User: Which surface does this nanobody cover on its target, a DUF2218 domain-containing protein from Rhodobacterales?

Target sequence: MKKTGKAKMLVANPSQDDTSRTETKFRSVRAAGYLATMANHFSRKIEVTEVEGALHLQFICGLAVLRVSENTLHIRIEGPSKEEMQQTCQVVESHLLRFAFREEPEPPVWCDL

Starting nanobody: EVQLLESGGGEVQPGGSLRLSCAASGFLFAFYDMSWYRQAPGKQREWVSTITDDGDTNYAESVKGRFTISRDNAKNTLYLQMSSLRAEDTAVYYCATKVLKKEGLKRVTSQYWGQGTLVTVKP

Folding the sequences together gives this model.
Amino acid sequence: MKKTGKAKMLVANPSQDDTSRTETKFRSVRAAGYLATMANHFSRKIEVTEVEGALHLQFICGLAVLRVSENTLHIRIEGPSKEEMQQTCQVVESHLLRFAFREEPEPPVWCDL
Amino acid sequence: EVQLLESGGGEVQPGGSLRLSCAASGFLFAFYDMSWYRQAPGKQREWVSTITDDGDTNYAESVKGRFTISRDNAKNTLYLQMSSLRAEDTAVYYCATKVLKKEGLKRVTSQYWGQGTLVTVKP
Repeated sequence: MKKTGKAKMLVANPSQDDTSRTETKFRSVRAAGYLATMANHFSRKIEVTEVEGALHLQFICGLAVLRVSENTLHIRIEGPSKEEMQQTCQVVESHLLRFAFREEPEPPVWCDL
Repeated sequence: EVQLLESGGGEVQPGGSLRLSCAASGFLFAFYDMSWYRQAPGKQREWVSTITDDGDTNYAESVKGRFTISRDNAKNTLYLQMSSLRAEDTAVYYCATKVLKKEGLKRVTSQYWGQGTLVTVKP
């Protein structure tokens, strides 16, 4: 299992590590509420911490880092392989869309890093 | 990819009991709602029961009080305990889950099925 807290940040050139990363933004005036709901929900199953103003969700196969700024939920996902990163994305996205159901959200677009 | 494999089906007398299992892989099982469906010969597949990732359960009216859905997240396994079985419970039982699958620039909810396990309740 990956260590908790800060993701193992590699040096200034992330293209030199094997970690797969992707990110997205989800705009909603309820973004802070969704962040809180995510923290409460996942804390029953995984380590949930706050590091430097960002929520860290430590999954068995990846790390999710979530932050709210200006009515936007910013989500970055990483994992030791593309498959593991995608499995982590699937969980985080499916729960976000569940919590935001009343807004009938469009699935967010992810940008691989 | 997502894989679901049911087992535990067989023949049983009316009033008897069976326990079905579904082994899951290819996704983070503990974080997904899981369902059982069944399909009798010549009929449409119908929903039987769902257990959420938080463990909340719901049942079709026809099976309430007789069937119990459960999960073991450490073993990535879904269960259906069936009791007080009746002839109308004869069907192929399927394990199912919905997972977001990447389709182009976005993910779309896709339903995945196992191969099924046959339950026959003798008349």

Model: It covers a mostly helical surface. The target's F42, I46, F59, C61 and V91 form a hydrophobic patch beneath CDR1. Beside it, H41, K45, H95 and R98 offer a polar, positively charged cluster to CDR2, while CDR3 lies along the target helix bearing Q86, Q90, E93 and S94. Numbering runs sequentially along each chain, without an antibody scheme. All structures and binding effects here are model predictions, so experiments might show something different.

User: The first round is D53E, in CDR2. How does it fare?

Model: Predicted affinity increases greatly, and this variant becomes the parent, the best design so far and the basis for the next substitution. Aspartate already hydrogen bonds to the target's H41 and H95 and forms salt bridges with K45 and R98. Glutamate keeps these and also packs against H95. Its extra methylene probably lets the same negative charge sit more comfortably in the cluster.

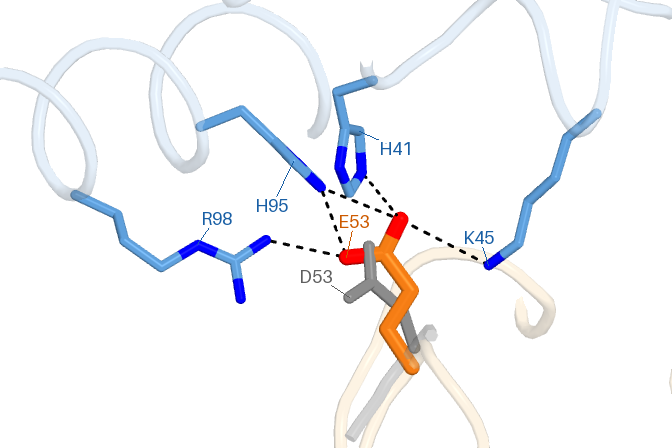
D53E is shown with the old side chain in gray, the new one in orange, and target residues H41, K45, H95 and R98 in blue. Here and below, any dashes link polar atoms that lie close in one sampled model; the discussion ignores those that don't recur across predictions.

User: What about L100V, in CDR3?

Model: It is predicted to bind much more weakly, so the parent keeps leucine. L100 rests against the target's E93 and S94, and its backbone hydrogen bonds to Q90. Valine only grazes Q90. It is hydrophobic too, but seems too short to lie along the helix in the same way.

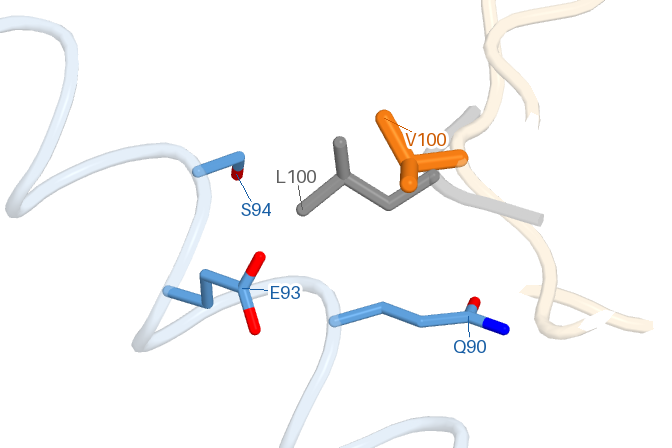
L100V is shown beside target residues Q90, E93 and S94.

User: What does Y32F do in CDR1?

Model: Predicted binding is stronger, and F32 joins E53 in the parent. Tyrosine contacts the target's V91, whereas phenylalanine contacts both V91 and Q90. Removing the hydroxyl may let the ring settle closer against the edge of the hydrophobic patch.

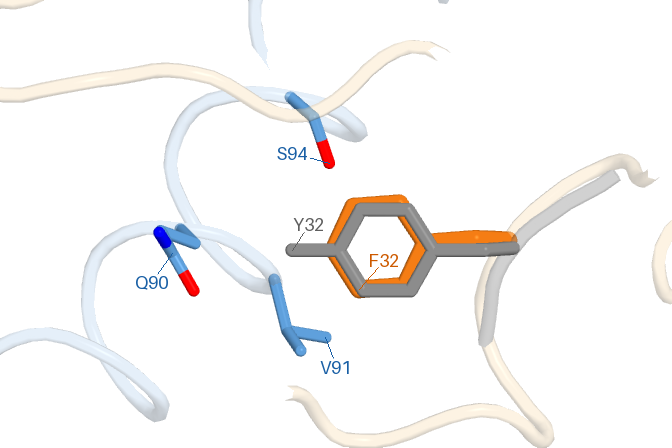
Y32F appears with target residues Q90, V91 and S94.

User: And L105G, in CDR3?

Model: Predicted affinity decreases sharply, so L105 stays. In the parent, its side chain lies against V109 in a target loop, and its backbone hydrogen bonds to the backbone of W110. Glycine holds no steady contact with the target. Its flexibility probably loosens this stretch of CDR3.

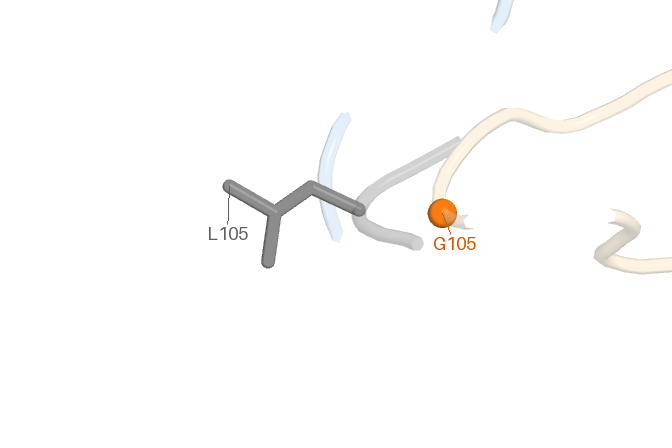
L105G is shown with the old binder laid onto the new pose, with no target residue near enough to draw.

User: How does D54Y, in CDR2, compare with the parent?

Model: Predicted binding is much weaker, and the substitution is dropped. Aspartate only brushes the target's H41, R44 and K45, while tyrosine packs against them and hydrogen bonds to H41. Those added contacts don't explain the result. The cost may come from removing a negative charge near basic residues, or from changes in CDR3, where K102 loses a salt bridge to the target's D112 and R107 loses contact with its C89.

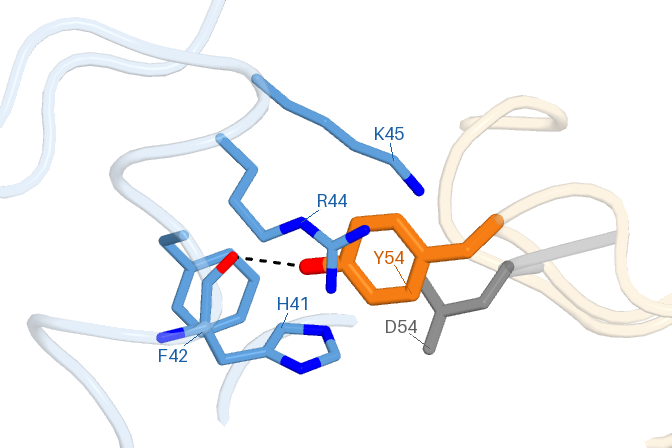
D54Y is shown among target residues H41, F42, R44 and K45.

User: What happens with R107F, in CDR3?

Model: The variant is predicted to bind more tightly and becomes the parent, now carrying E53, F32 and F107. Arginine contacts the target's C89 and E93, forming a salt bridge with the latter. Phenylalanine gives up the bridge but keeps both contacts and adds Q86, Q90 and W110. A broad ring between the target's helix and loop appears to be worth more here than the charge pair.

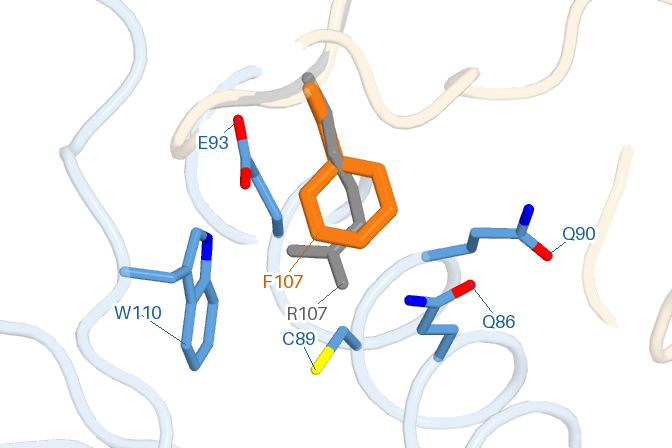
R107F appears with target residues Q86, C89, Q90, E93 and W110.

User: What does L105G do on this parent?

Model: Again, predicted affinity decreases greatly, and leucine is retained. Both the packing against the target's V109 and the backbone bond to W110 disappear. The binder's K102 regains its salt bridge to the target's D112, which apparently cannot compensate.

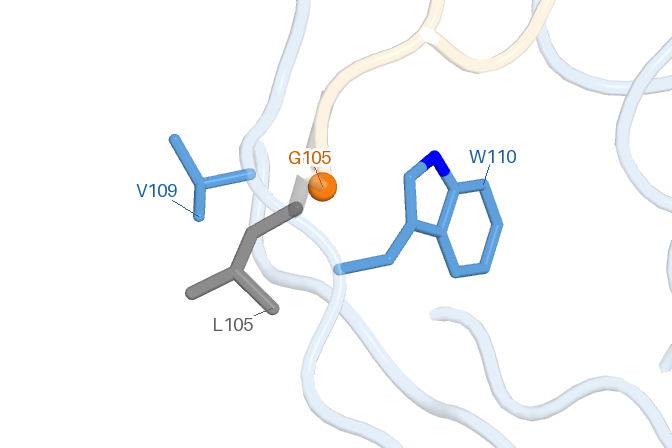
L105G is shown beside target residues V109 and W110.

User: And E53M, back in CDR2?

Model: It is predicted to bind far more weakly, so E53 stays. The variant has no reliable pose from which to read new contacts. Methionine is similar in length to glutamate but uncharged, so it cannot form the salt bridges to the target's K45 and R98 and is a poor hydrogen-bond partner for H41 and H95. Reach alone seems insufficient.

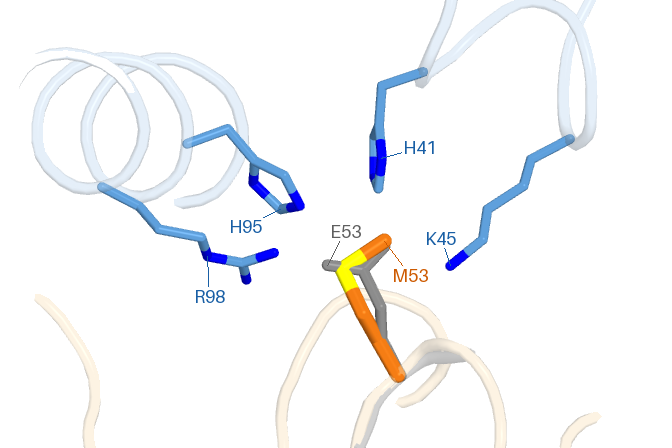
E53M is laid onto the parent's pose, with target residues H41, K45, H95 and R98.

User: How does F27N, in CDR1, turn out?

Model: Predicted binding is much weaker, and the parent is unchanged. F27 only skims the target's Q87 and Q90, yet the asparagine variant cannot be placed with confidence. Direct contacts don't account for so large an effect. The ring may instead support the shape of CDR1, whose L28 and F31 cover the hydrophobic patch.

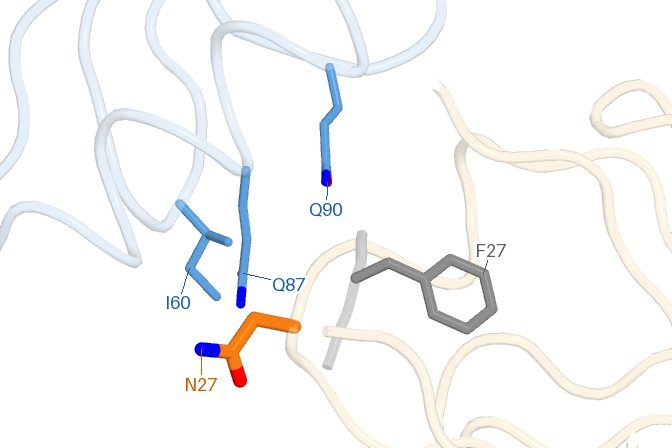
F27N is laid onto the parent's pose, with target residues I60, Q87 and Q90.

User: What about L100D, in CDR3?

Model: Predicted affinity decreases steeply, so leucine remains. Aspartate keeps the backbone hydrogen bond to the target's Q90 but loses leucine's packing against Q90, E93 and S94. It also brings a negative charge close to E93, which probably adds repulsion to the lost packing.

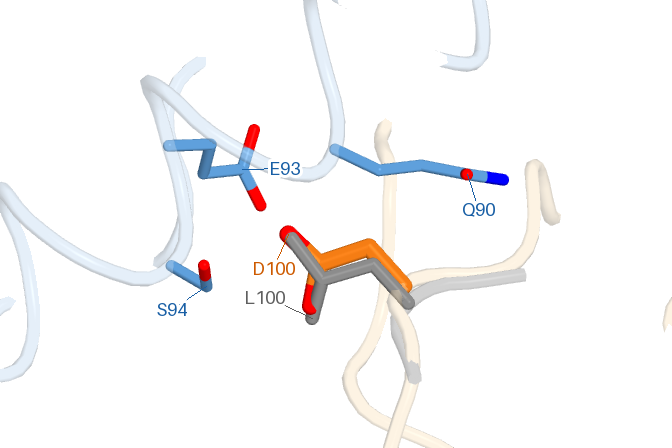
L100D appears with target residues Q90, E93 and S94.

User: And L105N, in the same loop?

Model: Predicted binding is about the same, and the parent keeps L105. Like leucine, asparagine touches the target's V109 and pairs its backbone with that of W110. This position therefore doesn't seem to require a hydrophobic side chain.

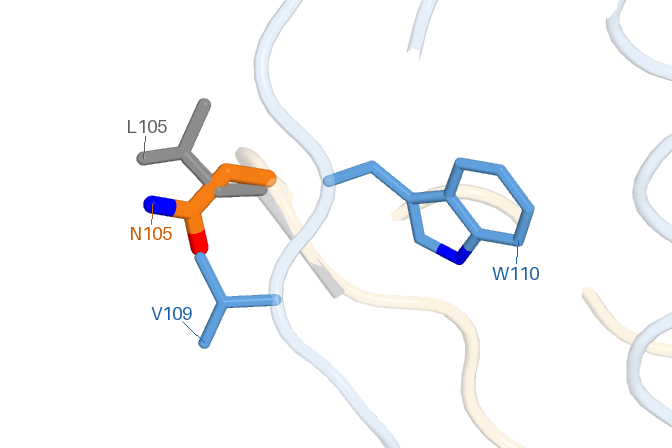
L105N is shown beside target residues V109 and W110.

User: What does the neighbouring substitution, K106R, do?

Model: It leaves predicted affinity essentially unchanged and is not carried forward. Both long, basic side chains lie against the target's V109, and arginine adds a hydrogen bond to the backbone of P107. Elsewhere, the backbone of the binder's A30 loses its bond to the target's K45. A new hydrogen bond need not bring a net gain.

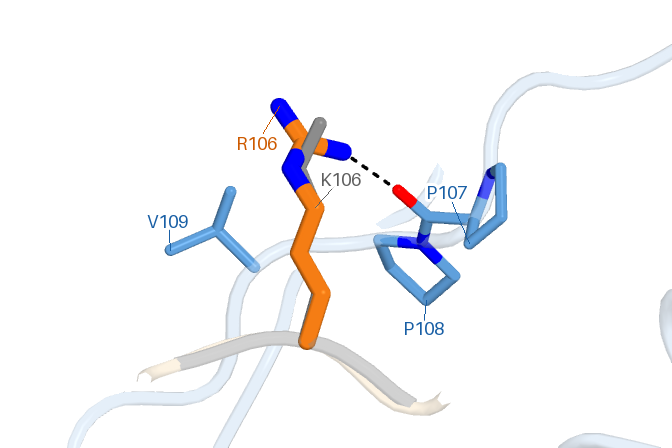
K106R appears with target residues P107, P108 and V109.

User: How does the round with F107T go?

Model: The variant is predicted to bind much more weakly, so F107 stays in CDR3. The ring spans the target's Q86, C89, Q90, E93 and W110, whereas threonine makes only glancing contact with E93 and P107. The binder's L100 and L105 also lose some packing, suggesting that a large side chain here helps seat the rest of the loop.

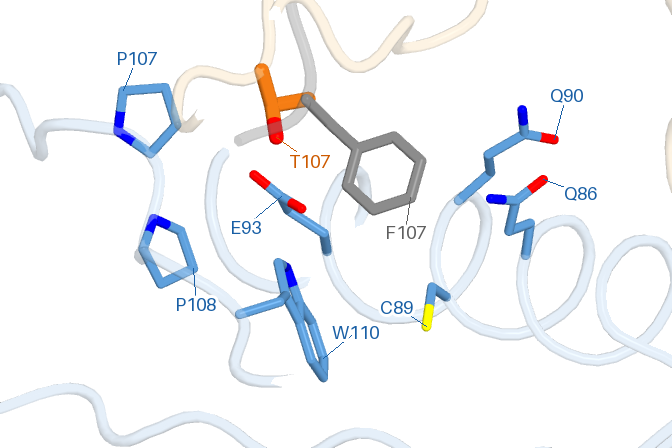
F107T is shown among target residues Q86, C89, Q90, E93, P107, P108 and W110.

User: What about F27E, in CDR1?

Model: Predicted affinity decreases greatly, and phenylalanine is kept. As with asparagine, no dependable pose emerges, although F27 has only light contact with the target's Q87 and Q90 to lose. A second polar replacement behaving this way supports the idea that the ring has a structural role.

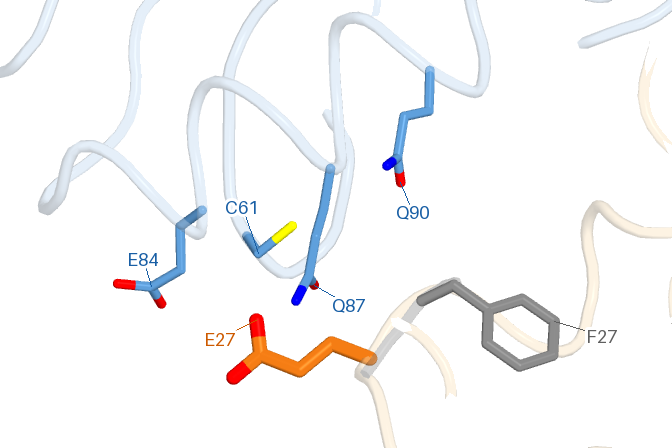
F27E is laid onto the parent's pose, with target residues C61, E84, Q87 and Q90.

User: And L100I, in CDR3?

Model: Predicted binding is far weaker, so the parent stands. Isoleucine preserves the backbone bond to the target's Q90 and the packing against Q90 and E93, but no longer reaches S94. Like valine, it branches next to the backbone, which suggests that shape matters here even when size and hydrophobicity are matched.

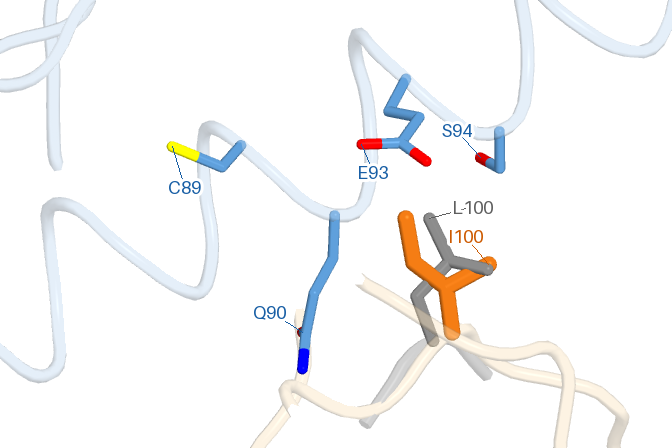
L100I appears with target residues C89, Q90, E93 and S94.

User: What does L100P do?

Model: Predicted affinity holds about level, and the parent retains leucine. Proline keeps the backbone bond to the target's Q90 and packs against Q90 and S94, giving up E93. Of the replacements at this position, it alone preserves the S94 contact, so that contact may be the one that counts.

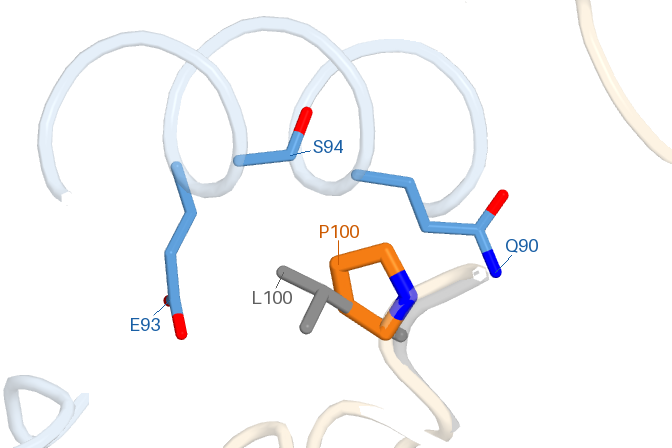
L100P is shown beside target residues Q90, E93 and S94.

User: How about L105F, also in CDR3?

Model: It is predicted to bind about as tightly as the parent and is not adopted. Phenylalanine loses the packing against the target's V109 but maintains the backbone bond to W110. Leucine, asparagine and phenylalanine all keep that bond and glycine loses it, so the backbone pairing probably matters more than the side-chain contact.

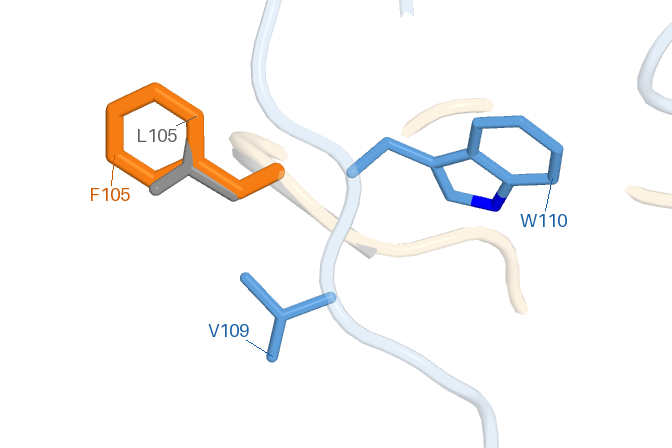
L105F appears with target residues V109 and W110.

User: What happens with D33Y, in CDR1?

Model: Predicted binding is much weaker, so D33 remains. Aspartate makes only slight contact with the target's R98, and the tyrosine variant's pose is uncertain, so the contacts leave the cause open. A negative charge near R98 may help, or the bulky ring may crowd the binder's own loops.

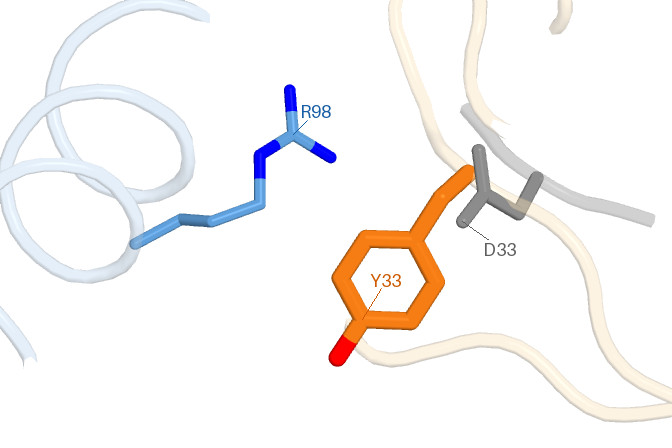
D33Y is laid onto the parent's pose, with target residue R98.

User: And F27Y, in the same loop?

Model: There is no clear change in predicted affinity, and the parent keeps F27. Tyrosine brushes the target's Q87 and Q90 just as phenylalanine does. Set against asparagine and glutamate, this suggests that the position needs a bulky ring and has room for a hydroxyl.

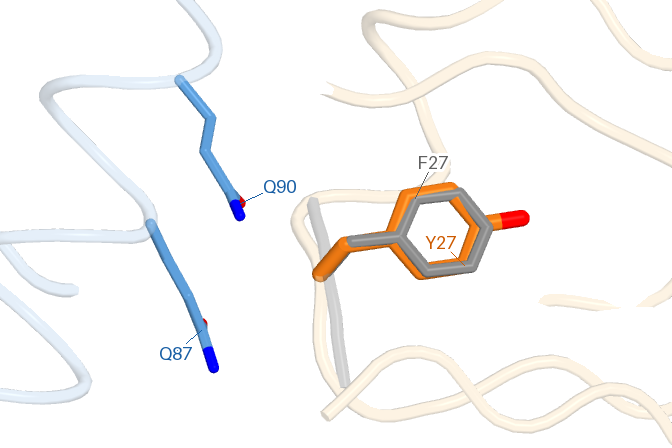
F27Y is shown beside target residues Q87 and Q90.

User: Which design ranks best overall?

Model: The one carrying D53E, Y32F and R107F, which is predicted to bind far more tightly than the starting nanobody and has a confidently modelled interface.

Its sequence: EVQLLESGGGEVQPGGSLRLSCAASGFLFAFFDMSWYRQAPGKQREWVSTITEDGDTNYAESVKGRFTISRDNAKNTLYLQMSSLRAEDTAVYYCATKVLKKEGLKFVTSQYWGQGTLVTVKP

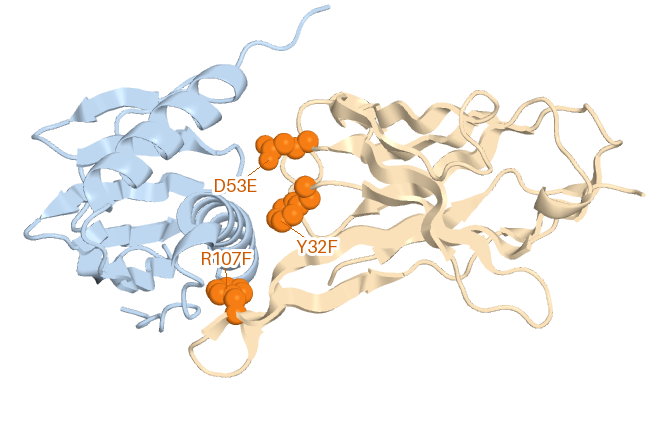
The whole final complex is shown with the target in pale blue, the binder in pale orange, and the side chains that differ from the start as orange spheres.

User: So what does this target want from a binder?

Model: The predictions favor contact from all three CDRs. In CDR1, L28, F31 and F32 cover the hydrophobic patch around the target's V91. Of these, only position 32 is varied, and phenylalanine is preferred there to tyrosine. In CDR2, a long acidic side chain at 53 suits the target's H41, K45, H95 and R98.

In CDR3, they favor leucine or proline at 100, reaching the target's S94, and phenylalanine at 107, lying between its helix and W110. Binder position 105 accepts varied side chains provided its backbone still pairs with W110, and 106 takes either lysine or arginine.

They weigh against methionine at binder position 53, valine, isoleucine or aspartate at 100, glycine at 105, and a small side chain such as threonine at 107. Light contact with the target doesn't make a position free to change, either: predicted binding holds up with an aromatic ring at 27 and with aspartate, rather than tyrosine, at 33 and 54.